# Mutating a minibinder against Streptomyces UspA

Target, universal stress protein UspA from Streptomyces: MSNGGALGSLVVVGVDGSSSSNAAVVQAAREAQRRRAKLRVVHAFSWPVGPMYAPLDPSPFNRMAHDAAQHAESVAPGVEATGTVMIGGAVSVLTAESRAADLVVVGSRGLGGFIGILLGSTAVSLAAHGECPVLVVREEPDHIGPIVLGVDGSPHGEEAIDFAFAEAALRRTEIVAMHAWLPDYAPAGTGVESAERLLALALAGRREKYPDVVVGQDVVSGETREALIEASRTAQLMVVGARGRGGFSGLLLGSVSQALLHHAHCPVAVVRGKA

Starting binder: MDIELEFVEREDPDFMIFKKPSGTKVSAYILPDDGYANLLSENIEDNGGYLGFIPTEELEELEKQ

Co-folded model of the target and the binder:
Amino acid sequence: MSNGGALGSLVVVGVDGSSSSNAAVVQAAREAQRRRAKLRVVHAFSWPVGPMYAPLDPSPFNRMAHDAAQHAESVAPGVEATGTVMIGGAVSVLTAESRAADLVVVGSRGLGGFIGILLGSTAVSLAAHGECPVLVVREEPDHIGPIVLGVDGSPHGEEAIDFAFAEAALRRTEIVAMHAWLPDYAPAGTGVESAERLLALALAGRREKYPDVVVGQDVVSGETREALIEASRTAQLMVVGARGRGGFSGLLLGSVSQALLHHAHCPVAVVRGKA
Amino acid sequence: MDIELEFVEREDPDFMIFKKPSGTKVSAYILPDDGYANLLSENIEDNGGYLGFIPTEELEELEKQ
Repeated sequence: MSNGGALGSLVVVGVDGSSSSNAAVVQAAREAQRRRAKLRVVHAFSWPVGPMYAPLDPSPFNRMAHDAAQHAESVAPGVEATGTVMIGGAVSVLTAESRAADLVVVGSRGLGGFIGILLGSTAVSLAAHGECPVLVVREEPDHIGPIVLGVDGSPHGEEAIDFAFAEAALRRTEIVAMHAWLPDYAPAGTGVESAERLLALALAGRREKYPDVVVGQDVVSGETREALIEASRTAQLMVVGARGRGGFSGLLLGSVSQALLHHAHCPVAVVRGKA
Repeated sequence: MDIELEFVEREDPDFMIFKKPSGTKVSAYILPDDGYANLLSENIEDNGGYLGFIPTEELEELEKQ
């Protein structure tokens, strides 16, 4: 009710015919349905430059985009989905789309990769450079567990917290806000209470803004990346900020988010904060 | 492929930061089971921000300097 923007909400999904992009279409359709947003299915196609003439018939690319849009509408009845072919490299096209979209969805891998731990260049580059939240979808079974939100107290994480709460409200599901730390390193006179306070402070104000969202707090002793990867095995969605507390380098994408993009067992939403 | 990089710091056992002569930062996420690191550039003009895989050993040699 608060944010009554029924205007031009838009979800964009990038497709290339791979199995992970097909999974991304399904997730994007569900997101568009929950958000009452339009779904724009985009296939990026690069012309060869030089002496070679462009292909005679672009119809196969148009058909792929159209079929993906029809598939989205079959999965999520009521969603208005359109398929579009855009000229350019996938990262370039989808980054431009992210300026107008509320969410950009991509598969974790593209065509031609080996099955395994390889993360496609489009997914990682878009997570770093996208101008809206980026949802990276793997070819994994759907989970019924909570949304897991990684919290480290960084000012860069505020937008990720808001994203997780908005998603939880849309999905009518709970959040587990997780903070991992190493107790043996704690300053004198501090302990688990300091970690619990960090979580409570990070979540301050969100329970008032989202009163129907149930949020649990989970302080885990251990390395952050390992804890979040393990939690992803049952989570329906993992939400993290693009950067974390420890990055003084000004990087667009930090170690925790990259680890999750490479190793998580559920869809990962990477949300960039304001500097 | 022949990317000129200067070591900046190692934030984690699996995460190193470099920079190019231009000053552009490059992150290296180490894939421990593969012996390779995935290089991501802060500059989208660098092939969409993706620089590919480099053997971890080569990056660690730069770290030793």

All structures and outcomes here were computed by a predictive model, not measured in an assay.

1. Given I44Q, the model expected diminished binding. Binder Ile44, in a loop, had rested against target Val91, Thr95 and His129. The mutant could not be placed reliably, so its contacts were unknown, though a polar amide may have suited this partly nonpolar patch poorly. The starting design remained the incumbent.

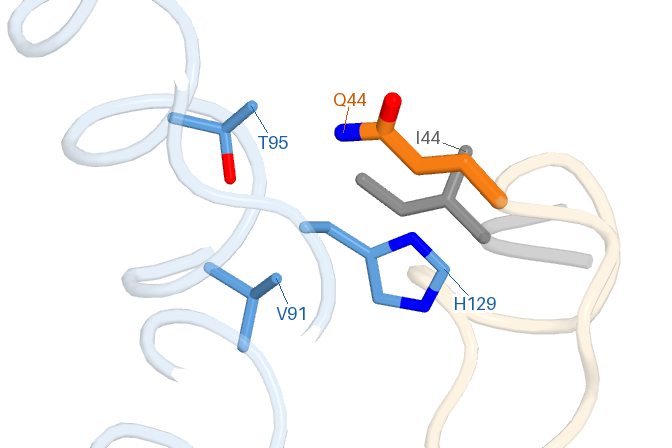
I44Q beside target Val91, Thr95 and His129, with the old side chain gray, the new one orange and target residues blue. The close-ups each come from a single predicted structure, whose polar contacts are dashed; the discussion ignores those that don't recur across predictions.

2. Following K25Y/I44D, the complex was predicted to be about equally stable, and the incumbent stood. In binder strand 3, Tyr25 traded lysine's hydrogen bond to the target Ser249 backbone for packing against Phe248 and Gly250, and binder Val8 also reached Phe248. Binder Asp44 kept only target His129, while binder Ser41 lost its backbone bond to that histidine and binder Tyr50 left target Val124. A gain at one site may have offset a loss at the other.

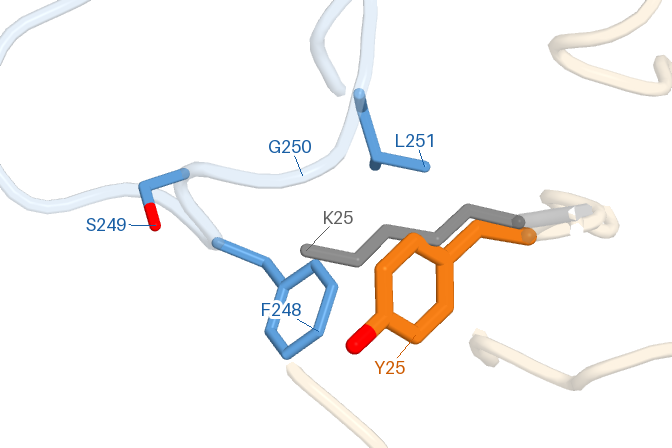
K25Y beside target Phe248, Ser249, Gly250 and Leu251.

3. The predicted effect of K25L on binding was favorable. Binder Leu25 gave up the bond to target Ser249 and nestled against Phe248, Gly250 and Leu251 in the same loop. Binder Val8 and Glu11 gained contacts with target Phe248 and Gly247, respectively. This greasy loop probably suited leucine better than a charged lysine. The mutant became the incumbent.

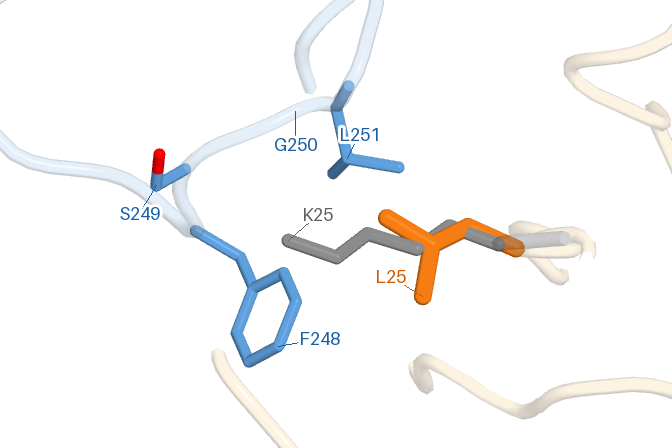
K25L beside target Phe248, Ser249, Gly250 and Leu251.

4. Given E42D, the model expected greatly improved binding, and the mutation was kept. Like glutamate, the binder's loop residue Asp42 touched target Leu251 and Leu252 and hydrogen-bonded to the Leu252 backbone. Binder Ser27 gained packing against target Leu251, while binder Glu11 left target Gly247. The shorter side chain may have held the same bond with less flexibility, but the contacts did not explain so large a gain.

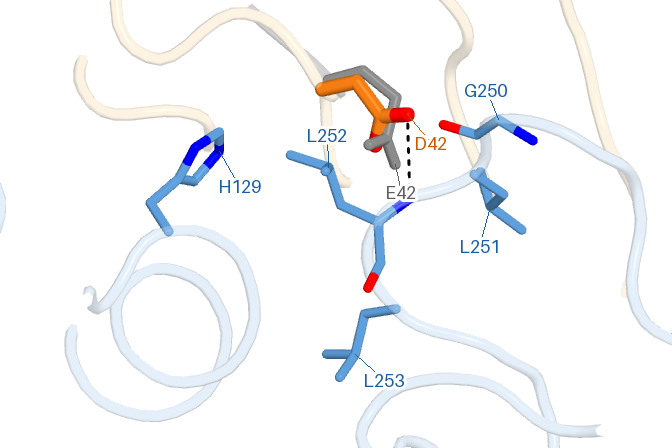
E42D beside target His129, Leu251, Leu252 and Leu253.

5. Following D34F/G48W, the modelled complex was less stable, and both loop mutations were dropped. Binder Phe34 settled against target Gly116, which aspartate had only grazed. Binder Trp48 kept glycine's backbone bond to target Ser125 and added packing against Val91 and Ser92. However, binder Ile44 lost target Val91, and binder Leu40 lost target Ser125. The bulky indole may have displaced its neighbors, though neither mutation was tested alone.

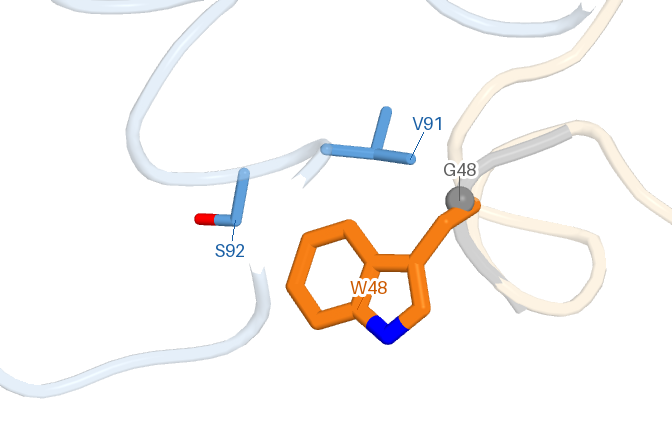
G48W beside target Val91 and Ser92.

6. The computed effect of I44P on binding was detrimental, so the incumbent stayed. Binder Pro44 retained target His129 but lost Val91 and Thr95. Binder Glu11 also lost a bond to the target Phe248 backbone, and binder Leu40 left target Ser125. Proline probably lacked isoleucine's nonpolar reach, and its ring may have constrained the loop.

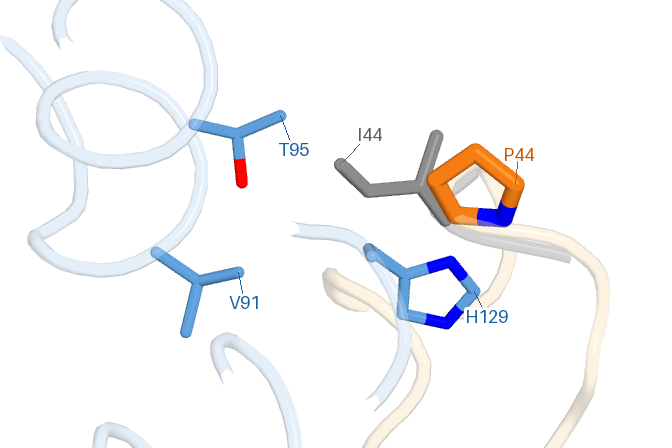
I44P beside target Val91, Thr95 and His129.

7. Given L25S/F53V, the model expected weaker binding, and neither mutation was retained. Binder Ser25 merely brushed target Phe248, Gly250 and Leu251, where leucine had packed. In binder strand 5, Val53 kept target Ile117 but lost Phe114. Both mutations removed nonpolar surface, a plausible cause, but their shares could not be separated.

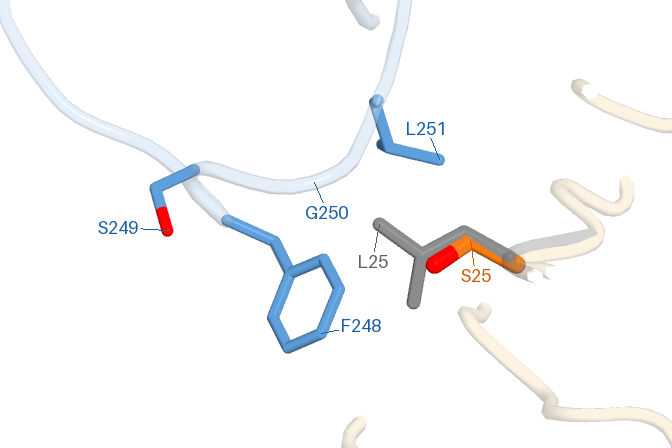
L25S beside target Phe248, Ser249, Gly250 and Leu251.

8. Following L40Y, the predicted stability of the complex was about the same. In binder strand 4, Leu40 had touched target Val124, Ser125, Ala128 and Leu253. Tyrosine kept Val124, reached target Gln258 and His262, and hydrogen-bonded to that histidine, which binder Leu31 no longer touched. The exchange appeared roughly even, and the incumbent kept leucine.

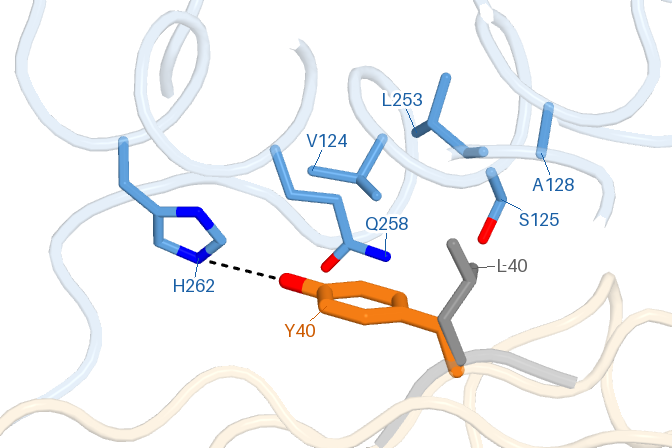
L40Y beside target Val124, Ser125, Ala128, Leu253, Gln258 and His262.

9. The predicted effect of D14G/F15L on binding was strongly detrimental. The binder's loop residue Asp14 had formed a salt bridge with target Arg225, while Phe15, in binder strand 2, had covered target Leu251, Gly254, Ser255 and Gln258. Losing the charge, the aromatic ring or both could have been responsible. The mutant gave no dependable bound structure and was discarded.

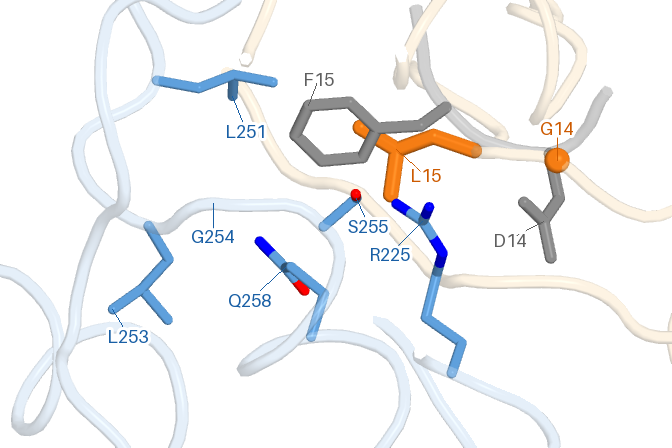
D14G/F15L beside target Arg225, Leu251, Gly254, Ser255 and Gln258.

10. Given L40Y/G48Q, the model expected improved binding, and this mutant became the incumbent. Binder Tyr40 repeated its earlier contacts. Binder Gln48 kept the backbone bond to target Ser125, lay against Gly89 and Val91, and hydrogen-bonded to the backbones of Ala90, Val91 and Ser92 and to the Ser92 side chain. Binder Gly49 gained a backbone bond to target Ser125, while binder Ile44 left target Thr95. Since L40Y alone had been neutral, the gain probably came from glutamine satisfying exposed polar groups at the start of a target helix, possibly with help from the tyrosine.

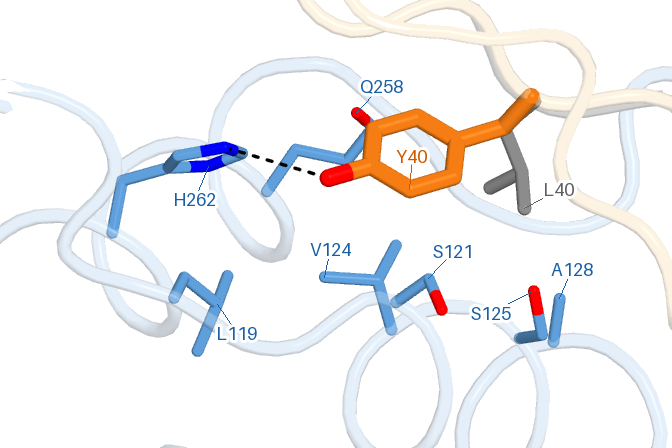
L40Y beside target Ser121, Val124, Ser125, Gln258 and His262.

11. Following I44N/Q48T, the complex was predicted to be far less stable, and the incumbent held. Binder Ile44 had touched target Val91 and His129, and binder Gln48 had bonded to the start of the target helix. Asparagine is more polar than isoleucine, and threonine may have been too short for those bonds. The mutant's placement was too uncertain to check either idea.

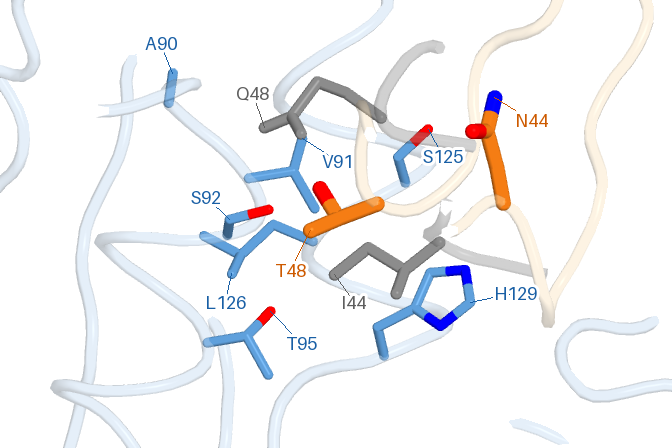
I44N/Q48T overlaid on the earlier design's pose, beside target Ala90, Val91, Ser92, Thr95 and His129.

12. The modelled effect of D14L/D42L on binding was severely detrimental, and the pair was dropped. Leucine side chains could reproduce neither the salt bridge from binder Asp14 to target Arg225 nor the bond from binder Asp42 to the target Leu252 backbone. No trustworthy bound arrangement emerged, and either loss could have dominated.

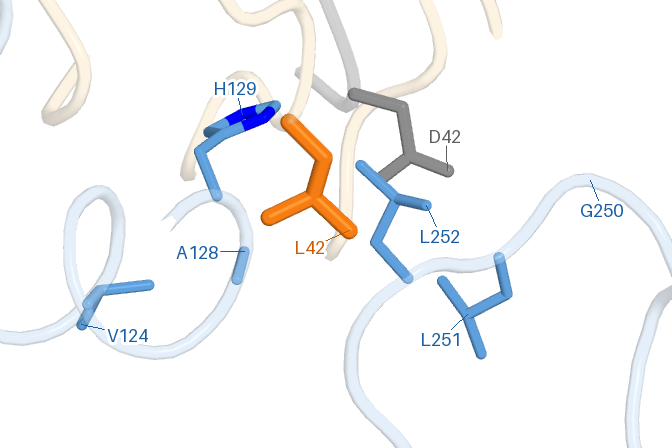
D42L beside target His129, Gly250, Leu251 and Leu252.

13. Given Y40E, the model expected sharply diminished binding, so tyrosine stayed. Binder Glu40 kept target Val124 and bonded to Ser125 and His129, but left Gln258 and His262. Binder Asn38 and Gly49 lost their bonds to target His262 and Ser125, respectively, although binder Leu31 and Ile44 regained some packing. Leucine had matched tyrosine without reaching His262, so the likelier cost was placing a charge in a partly nonpolar site.

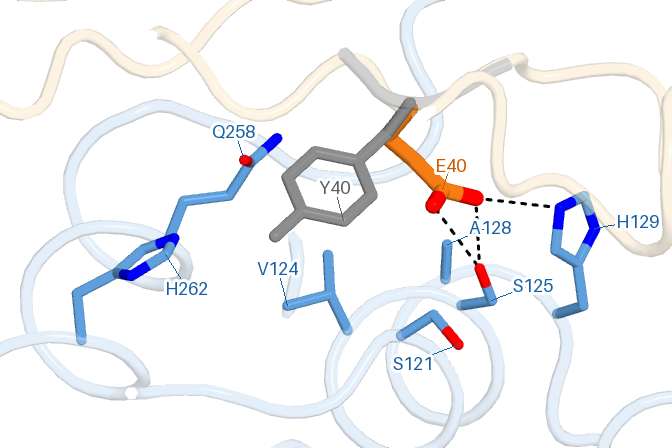
Y40E beside target Val124, Ser125, His129, Gln258 and His262.

14. Following I44G/G49L, the computed complex was much less stable, and the mutant was set aside. Glycine removed the binder side chain that had met target Val91 and His129. Leucine may have distorted the loop where binder Gly49 had bonded to target Ser125. Without a reliable placement, both explanations stayed tentative.

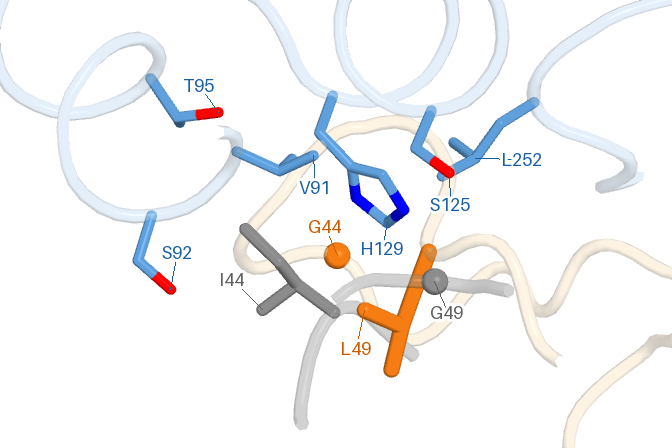
I44G/G49L overlaid on the earlier design's pose, beside target Val91, Thr95, Ser125 and His129.

15. The predicted effect of Q48L on binding was highly unfavorable, and glutamine was retained. Binder Leu48 still touched target Val91 and kept its backbone bond to Ser125, but every hydrogen bond to Ala90, Val91 and Ser92 vanished. Binder Gly49 also lost its bond to target Ser125. Packing alone apparently could not replace this polar network.

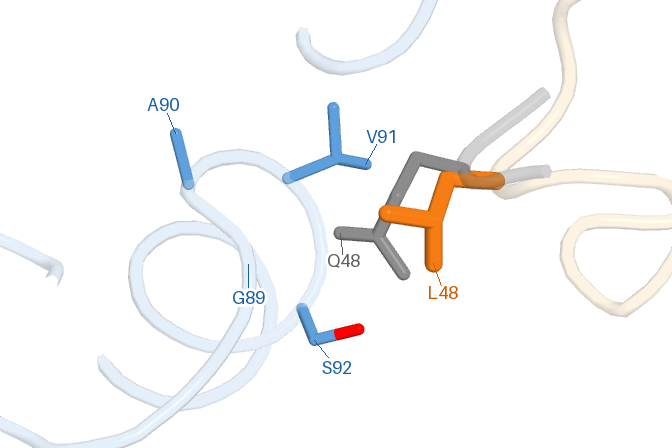
Q48L beside target Gly89, Ala90, Val91 and Ser92.

16. Given Q48D, the model expected essentially unaltered binding, and the incumbent remained. Binder Asp48 reproduced glutamine's packing and hydrogen bonds across target Gly89 to Ser92. It lost the backbone bond to target Ser125, while binder Ile44 regained target Thr95. Aspartate and glutamine both offer oxygen acceptors to the free backbone NH groups at a helix's start, which suggested why they fared alike where leucine had not.

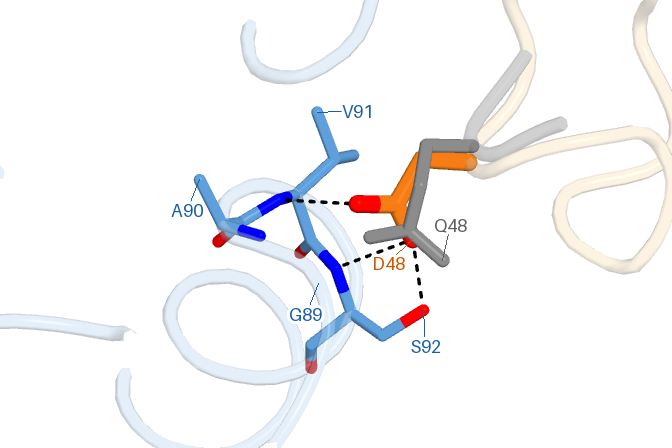
Q48D beside target Gly89, Ala90, Val91 and Ser92.

The best design carried K25L/L40Y/E42D/G48Q. Its interface was confidently modelled, and it was predicted to bind far better than the starting binder.

Final binder: MDIELEFVEREDPDFMIFKKPSGTLVSAYILPDDGYANLYSDNIEDNQGYLGFIPTEELEELEKQ

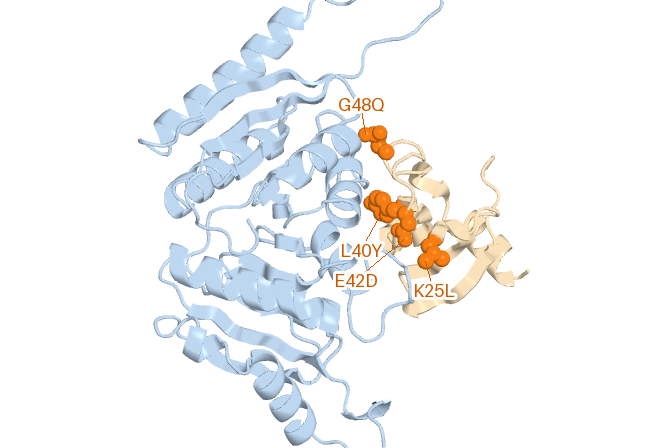
The whole final complex, with the target pale blue, the binder pale orange and side chains that differ from the start as orange spheres.

The predictions favored a binder that combined nonpolar packing with hydrogen bonds to exposed target backbone. Binder position 25 preferred leucine against target Phe248 and Leu251, and binder position 42 strongly preferred aspartate to glutamate at the target Leu252 backbone. Binder position 48 called for an acceptor, glutamine or aspartate, facing target Ala90 to Ser92. Binder position 40 accommodated leucine or tyrosine beside target Val124, and no mutant replacing binder Ile44, beside target Val91 and His129, came out ahead.

The predictions also favored keeping binder Asp14 opposite target Arg225, along with binder Phe15, Gly49 and Phe53, although that evidence came only from double mutants. The clearest things to avoid in the binder were glutamate at 40, glutamine or proline at 44, and a purely nonpolar side chain at 48.